# Antibody mutations at the KhpA interface

The target is the bacterial RNA-binding protein KhpA: MPRSSDLKGLLEFVVKSLVEEPEKVSMNLAEQEKGLVFELRVSEKDRGRIIGKQGKTIKAIRRVLSAAGSGSGKRIFLELVE

The starting antibody Fv, with heavy (H:) and light (L:) chains each numbered sequentially: VH: QVQLVQSGAEVKKPGSSVKVSCKASGGSINIQAVSWVRQAPGQGLEWMGWIVPLMEESNYAQKFQGRVIITADESSNTAYMELNSLKSEDTAVYYCAKIGGLGGDYTSFFGGGAWPIWGQGTMVTVSS VL: DIVLTQTPLSLPVSLGDQASISCRSSQSLVIFEGNTFLHWYLQKPGQSPKLLIYKVSNRFSGVPDRFSGSGSGTDFTLKISRVEAEDLGVYFCSQFDYVQSTTFGAGTKLELK

Modelled complex:
Amino acid sequence: MPRSSDLKGLLEFVVKSLVEEPEKVSMNLAEQEKGLVFELRVSEKDRGRIIGKQGKTIKAIRRVLSAAGSGSGKRIFLELVE
Amino acid sequence: QVQLVQSGAEVKKPGSSVKVSCKASGGSINIQAVSWVRQAPGQGLEWMGWIVPLMEESNYAQKFQGRVIITADESSNTAYMELNSLKSEDTAVYYCAKIGGLGGDYTSFFGGGAWPIWGQGTMVTVSS
Amino acid sequence: DIVLTQTPLSLPVSLGDQASISCRSSQSLVIFEGNTFLHWYLQKPGQSPKLLIYKVSNRFSGVPDRFSGSGSGTDFTLKISRVEAEDLGVYFCSQFDYVQSTTFGAGTKLELK
């Protein structure tokens, strides 16, 4: 069963591979009784890249995170913040 | 600027269902959460649930579990709230709401739950 | 569930008065360090709610600077430095939690004496 820190590392790796300014990628993780909440920050230039056409990229990122965390028994939330 | 326009007022009998529509213009509803909130006459605001259409994910307040269905149709840019097994206590104005236009903007699903954009409201009256 | 308790429920004022409305939560609203999703709305008769303050203290676009929000943890306050006729109506606080959902306070009616 993956730990939440492993999911954070996976998300960071994937996002840094997609952006122009990987040094500006950061995220916060809050672990709650019934949820894992990820807040992702990227540079302003990269927000559109992370969302992708019709939201397809952020949807794929969400799906990967949800699949990797499926054994946790917790609902996964992903937010793209300023 | 996104605007939300809701369907017209309805009068319903107990035991029936109502489906309220919330059509967006000036932007897509697909990515950001659309929430539904109701207000009984003279009462406060009560959150019912949200949908993130892109993810096909929804969440309902415990009080409405089993009676409410929130959906969205991307092609018509419209969200829907259906409430089943209506009772007189369900008489209320029903609002849809979403994020957008915040200073220091979120380009995100939930926007910290702050909603600058509201539909005009739909009065649903449940009476015999 | 997170319960928000607003006080007072009714706040009679004269125009020009300072007004203060309290919102208290049943548990801390800090999800992440530096993020508190506590918001304020004004609803005038016959209208949809309008966002005033988001994330405790940020005024929404077009909201006059006589409105200010403050607080942390479980205790939050909305202040109006000089009440004008257009400020009359019902004020609601709300909170957002990804897991536990959104809840509203019961409202505070700001009305003339």

All structures and binding changes here are computed predictions, not laboratory measurements.

## CDR-H2 and the light-chain loops

What happens when H:L54→E, L:N35→Y and L:V99→I are made in the starting design, the first baseline? Predicted binding is greatly reduced. H:L54 originally rests against target residues G55 and K59 (target residues carry no prefix), L:N35 grazes E39, and L:V99 contacts K34 and F77. The mutant cannot be placed reliably, leaving the cause unclear.

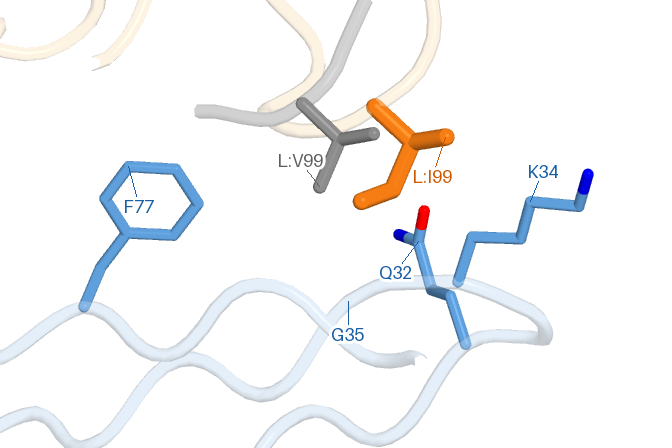
L:V99→I near Q32, K34, G35 and F77, with the old side chain gray, the new one orange and target residues blue. These views use one predicted model apiece and draw its polar contacts as dashes; a bond that most other predictions lack is treated as absent in the text.

How does H:E57→Q fare? It comes out far behind in the prediction. H:E57 forms a salt bridge with R62 on a target helix, whereas the neutral glutamine hydrogen-bonds to R49 and T57 in a different binding arrangement. The charge pair may help position this baseline.

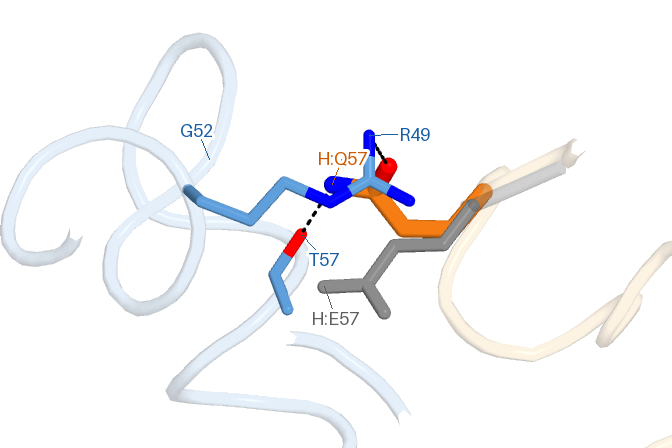
H:E57→Q near R49, G52 and T57, with the old binder overlaid on the new pose.

What does L:F32→S do? Predicted binding is much weaker, with no dependable placement. The phenylalanine in CDR-L1 covers N28, L29, A30, V37 and E39 on the target's strands, a surface that a small, polar serine probably cannot span.

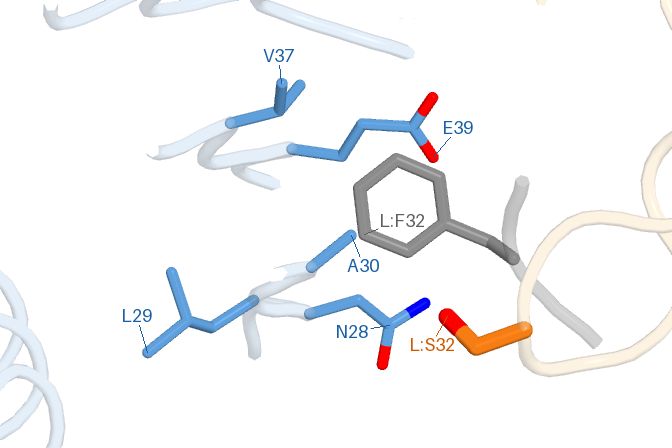
L:F32→S overlaid on the earlier pose, near N28, L29, A30, V37 and E39.

What follows from H:D105→E, L:D97→F and L:Y98→I? Predicted binding is reduced. L:Y98 lies across V37, F77 and E79 and hydrogen-bonds to E39, while isoleucine only brushes Q32. L:F97 still bonds to Q32, through its backbone, and H:E105 loses a marginal contact with E82. H:E57 gains a salt bridge to R75, but H:F110 leaves F77 and H:G111 loses its bond to E79. The missing tyrosine is a plausible but unisolated cause.

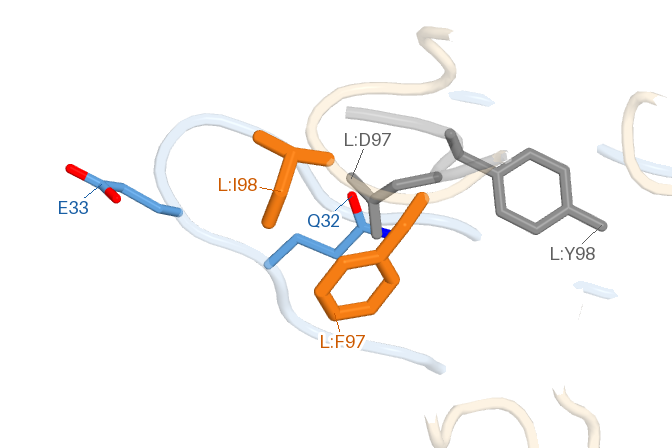
L:Y98→I and L:D97→F near Q32 and E33, with the old binder overlaid on the new pose.

What about H:E56→D? Predicted binding is essentially unchanged, although H:F110 slips off F77. Neither acidic side chain touches the target consistently, which may explain why shortening it matters little. The baseline keeps H:E56.

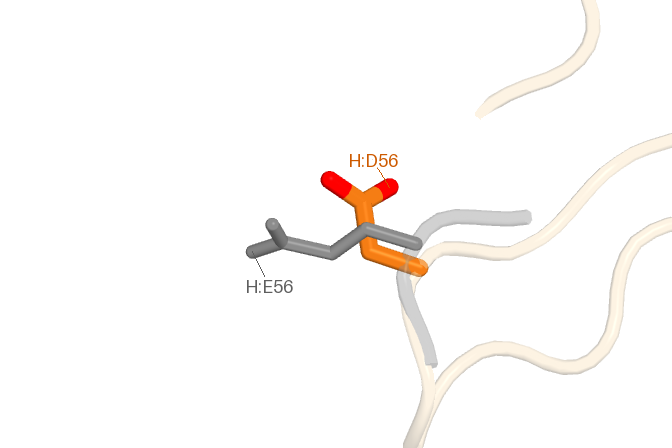
H:E56→D, with no target residue close enough to draw.

## The heavy-chain loops and the target's strands

How do H:N59→E, H:S108→D and L:I31→T fare together? The mutant falls far behind in the prediction, and its position is uncertain. In the baseline, H:N59 hydrogen-bonds to R75, H:S108 hydrogen-bonds to E79 and touches L80, and L:I31 skims A30 and Q32. An aspartate beside E79 could be repelled, though the other mutations may contribute.

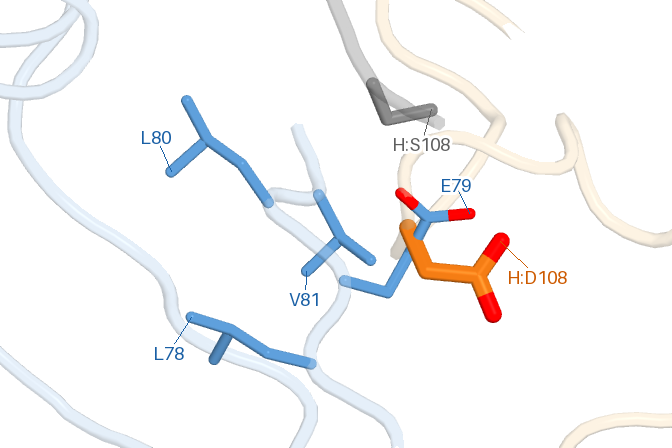
H:S108→D overlaid on the earlier pose, near L78, E79, L80 and V81.

What is the effect of H:M55→Q, H:E57→Q and L:I31→F? Predicted binding is improved, and this mutant becomes the baseline. Where methionine lay against K59 and R62, H:Q55 keeps R62 and hydrogen-bonds to the L78 backbone. H:Q57 trades the salt bridge for contact with R62 and F77 and a bond to the I76 backbone. Glutamine's amide suits exposed strand backbone because it both donates and accepts hydrogen bonds. L:F31 settles onto A30 and V37.

Elsewhere, H:E56 pairs with R63 and H:F109 reaches I51 and L80, while H:L54 leaves K59 and H:F110 leaves F77. No single mutation can be credited, but the effect of H:E57→Q evidently depends on the mutations accompanying it.

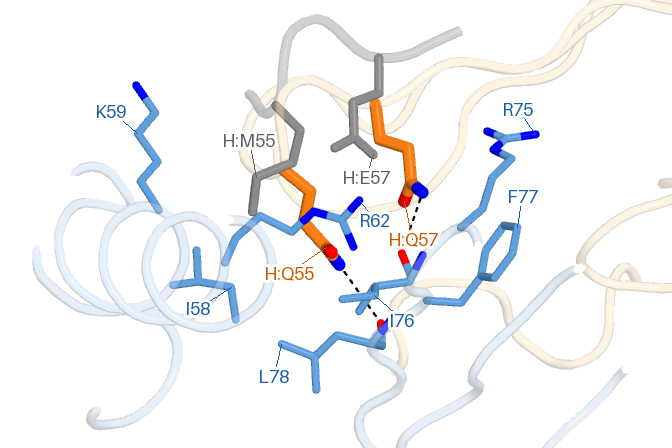
H:M55→Q and H:E57→Q near I58, K59, R62, R75, I76, F77 and L78.

Where do H:S58→Y, H:F109→M and L:D97→Y leave this baseline? Predicted binding is far weaker. H:Y58 keeps the backbone bond to R75, and L:Y97 bonds to Q32 through its backbone. H:F109 in CDR-H3 nestles among I51, I58, L78, E79 and L80, but methionine lies against R62 instead, retaining the backbone bond to E79. H:Q55 also loses its L78 bond. Vacating the largely hydrophobic site may outweigh gains such as a salt bridge between L:E33 and R41.

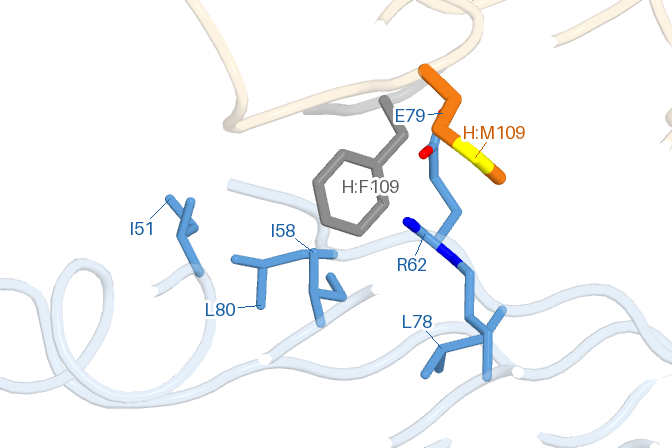
H:F109→M near I51, I58, R62, L78, E79 and L80.

What comes of H:S58→G, H:F110→Y and H:G111→V? Predicted binding drops sharply, and no reliable complex emerges. The original residues all bond through their backbones, H:S58 to R75 and the others to E79, which H:F110 also leans on. Removing or introducing glycine changes the shapes a loop can adopt and might disturb these bonds.

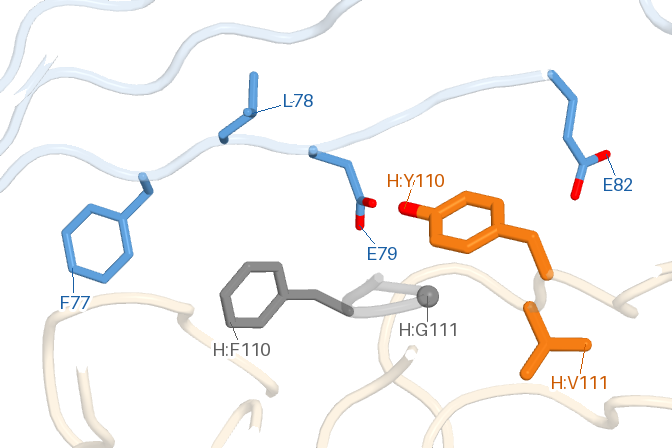
H:F110→Y and H:G111→V overlaid on the earlier pose, near F77, L78, E79 and E82.

## CDR-H3 and CDR-L1

What do H:F109→V, L:F31→I and L:F32→T do? They put the mutant well behind in the prediction. H:V109 keeps its backbone bond to E79 but loses the hydrophobic contacts. L:I31 gives up A30 and V37 and merely grazes Q32, while L:T32 retains A30 without N28 or L29. The smaller side chains seem unable to cover what the rings did.

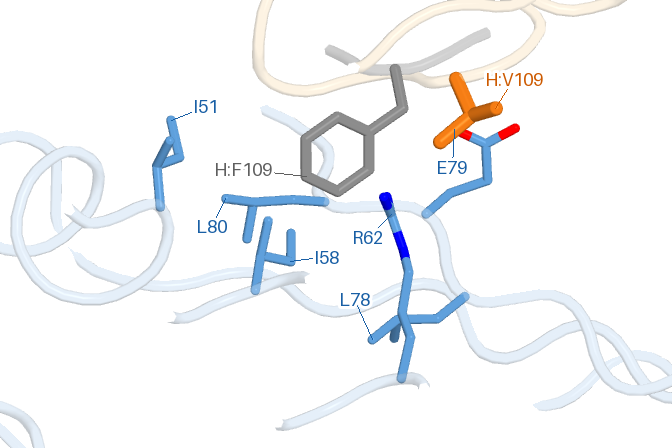
H:F109→V near I51, I58, R62, L78, E79 and L80.

How about H:S108→E, H:F110→Y and L:F32→G? Predicted binding is greatly reduced, with the mutant's placement unresolved. The baseline has H:S108 and H:F110 bonded to E79 and L:F32 over N28, L29 and A30. Placing an acid near E79 and removing the light-chain ring are both plausible causes.

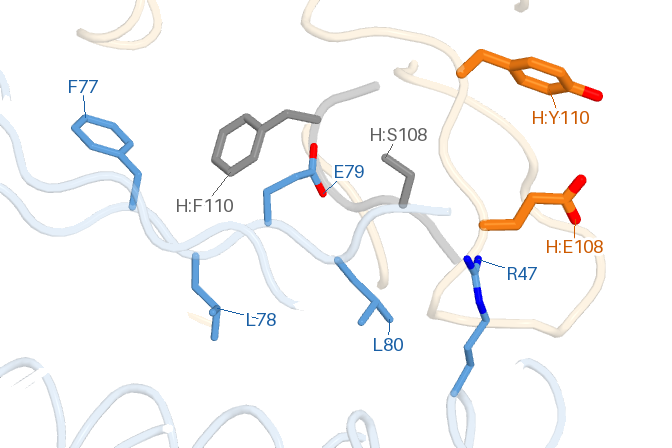
H:S108→E and H:F110→Y overlaid on the earlier pose, near R47, F77, L78, E79 and L80.

What results from H:N59→D, H:S108→L and L:F31→E? Predicted binding is again much weaker, without a trustworthy structure. Aspartate might suit R75, the partner of H:N59, but leucine cannot reproduce the serine's hydrogen bond to E79, and glutamate is a poor chemical match for A30 and V37. Their separate effects are unknown.

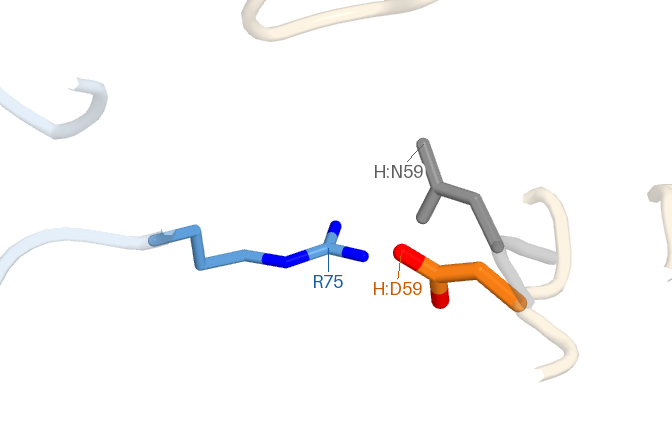
H:N59→D overlaid on the earlier pose, near R75.

What happens with H:E56→R, H:S108→T and L:F32→Y? The mutant comes out far behind in the prediction and finds no settled position. Arginine reverses the charge that pairs with R63. The other mutations add only a methyl group near E79 and a hydroxyl to the ring over N28, L29 and A30, although either could crowd a close fit.

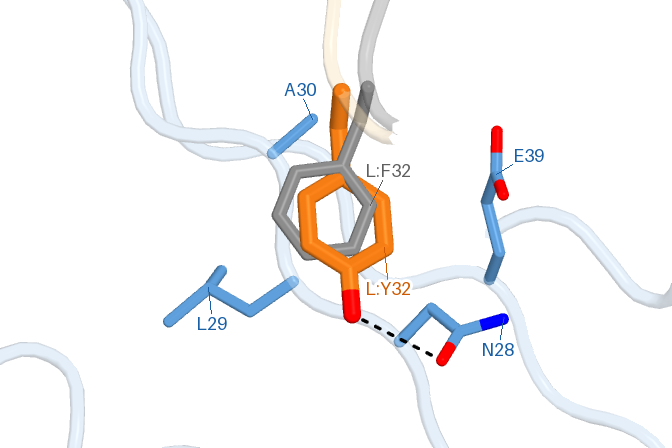
L:F32→Y near N28, L29, A30 and E39.

How does H:F109→Y do alone? Predicted binding is reduced substantially. The tyrosine keeps the backbone bond to E79 but leaves I51, I58, L78 and L80 to lie against R62 and hydrogen-bond to it. H:Q55 and H:Q57 lose their bonds to the target backbone. Together with the methionine and valine mutants, this suggests that the site favors both phenylalanine's shape and its nonpolar character.

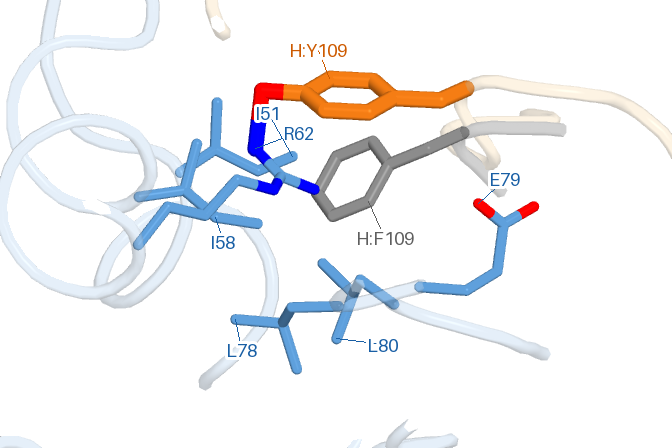
H:F109→Y near I51, I58, R62, L78, E79 and L80.

What follows H:T107→E, H:F109→R and H:F110→Y? Predicted binding is far weaker, and the antibody sits differently. H:T107's light touch on R47 and L80, H:F109's hydrophobic contacts and both phenylalanines' bonds to E79 disappear, with none of the replacements engaging the target consistently. A charged arginine probably fits the hydrophobic site poorly.

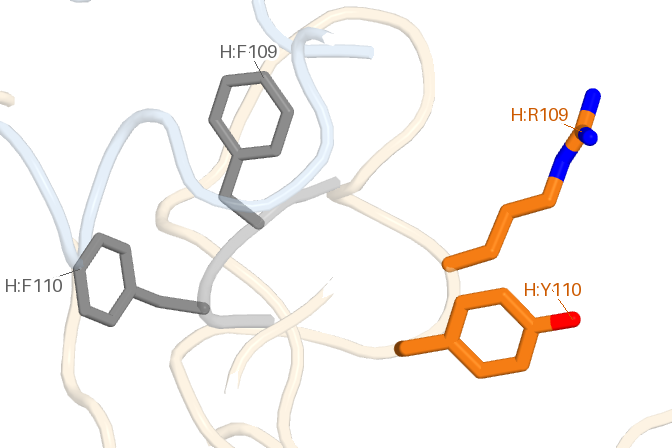
H:F109→R and H:F110→Y, with the old binder overlaid on the new pose and no target residue close enough to draw.

## CDR-H2 beside the target's G55 loop

What do H:L54→R, H:S108→D and H:F110→L produce? The mutant lands far behind in the prediction, with no credible placement. H:L54 rests on G55, and arginine there could be repelled by nearby K56 and K59. However, the other mutations alter residues bonded to E79, so the cause remains open.

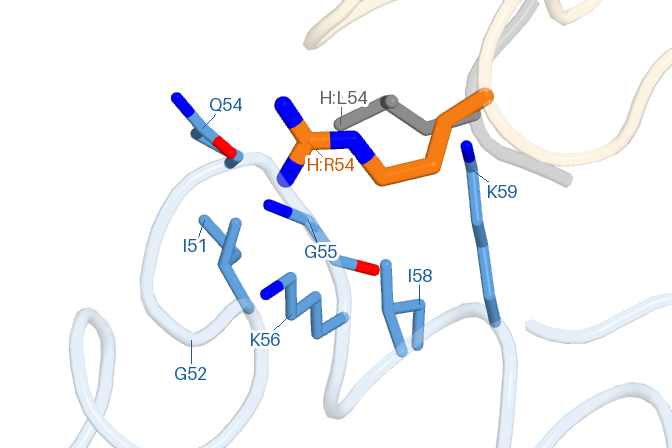
H:L54→R overlaid on the earlier pose, near I51, G52, Q54, G55, K56, I58 and K59.

And H:L54→I? Predicted binding is stronger, and the mutation is kept. Leucine contacts G55, while isoleucine also reaches Q54. H:Q55 now touches I58, H:Q57 hydrogen-bonds to R62, and H:E56 switches its salt bridge from R63 to K59, though H:F109 loses L78. Isoleucine stays nonpolar but branches closer to the backbone, which may seat CDR-H2 more snugly.

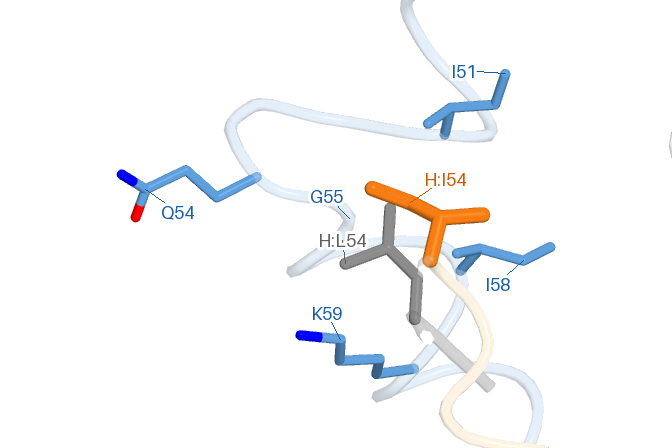
H:L54→I near I51, Q54, G55, I58 and K59.

## The final design and what KhpA favors

The best design carries H:L54→I, H:M55→Q, H:E57→Q and L:I31→F. Its interface is modelled with confidence, and its predicted binding is much stronger than the starting design's.

Its sequence is: VH: QVQLVQSGAEVKKPGSSVKVSCKASGGSINIQAVSWVRQAPGQGLEWMGWIVPIQEQSNYAQKFQGRVIITADESSNTAYMELNSLKSEDTAVYYCAKIGGLGGDYTSFFGGGAWPIWGQGTMVTVSS VL: DIVLTQTPLSLPVSLGDQASISCRSSQSLVFFEGNTFLHWYLQKPGQSPKLLIYKVSNRFSGVPDRFSGSGSGTDFTLKISRVEAEDLGVYFCSQFDYVQSTTFGAGTKLELK

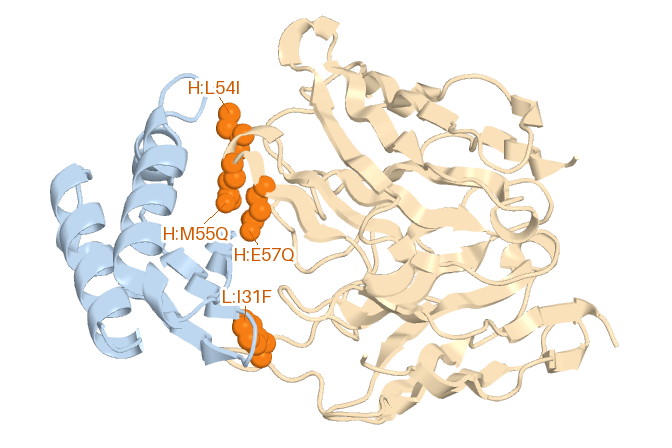
The final complex, with the target pale blue, the binder pale orange and side chains that differ from the start as orange spheres.

The predictions favor phenylalanine at H:109, among I51, I58 and L80, and at L:32, over N28, L29 and A30. Single mutations support both choices. L:F31 and L:Y98 extend the aromatic cover over V37 and E39, while H:W50, L:Y98 and L:V99 contact F77.

Along the target's final strand, the favored design relies on hydrogen bonds: H:S58 and H:N59 to R75, H:Q57 and H:Q55 to the I76 and L78 backbone, and H:S108 and the backbone of H:109–111 to E79. Nonpolar isoleucine at H:54 suits Q54 and G55, and acidic H:E56 and L:E33 complement K59 and R41.

The predictions argue against shrinking the key aromatic residues, adding polarity at H:109, or making H:E57→Q alone in the starting design. Acids at H:108 and charges at H:54 also look unfavorable, though they appear only alongside other mutations.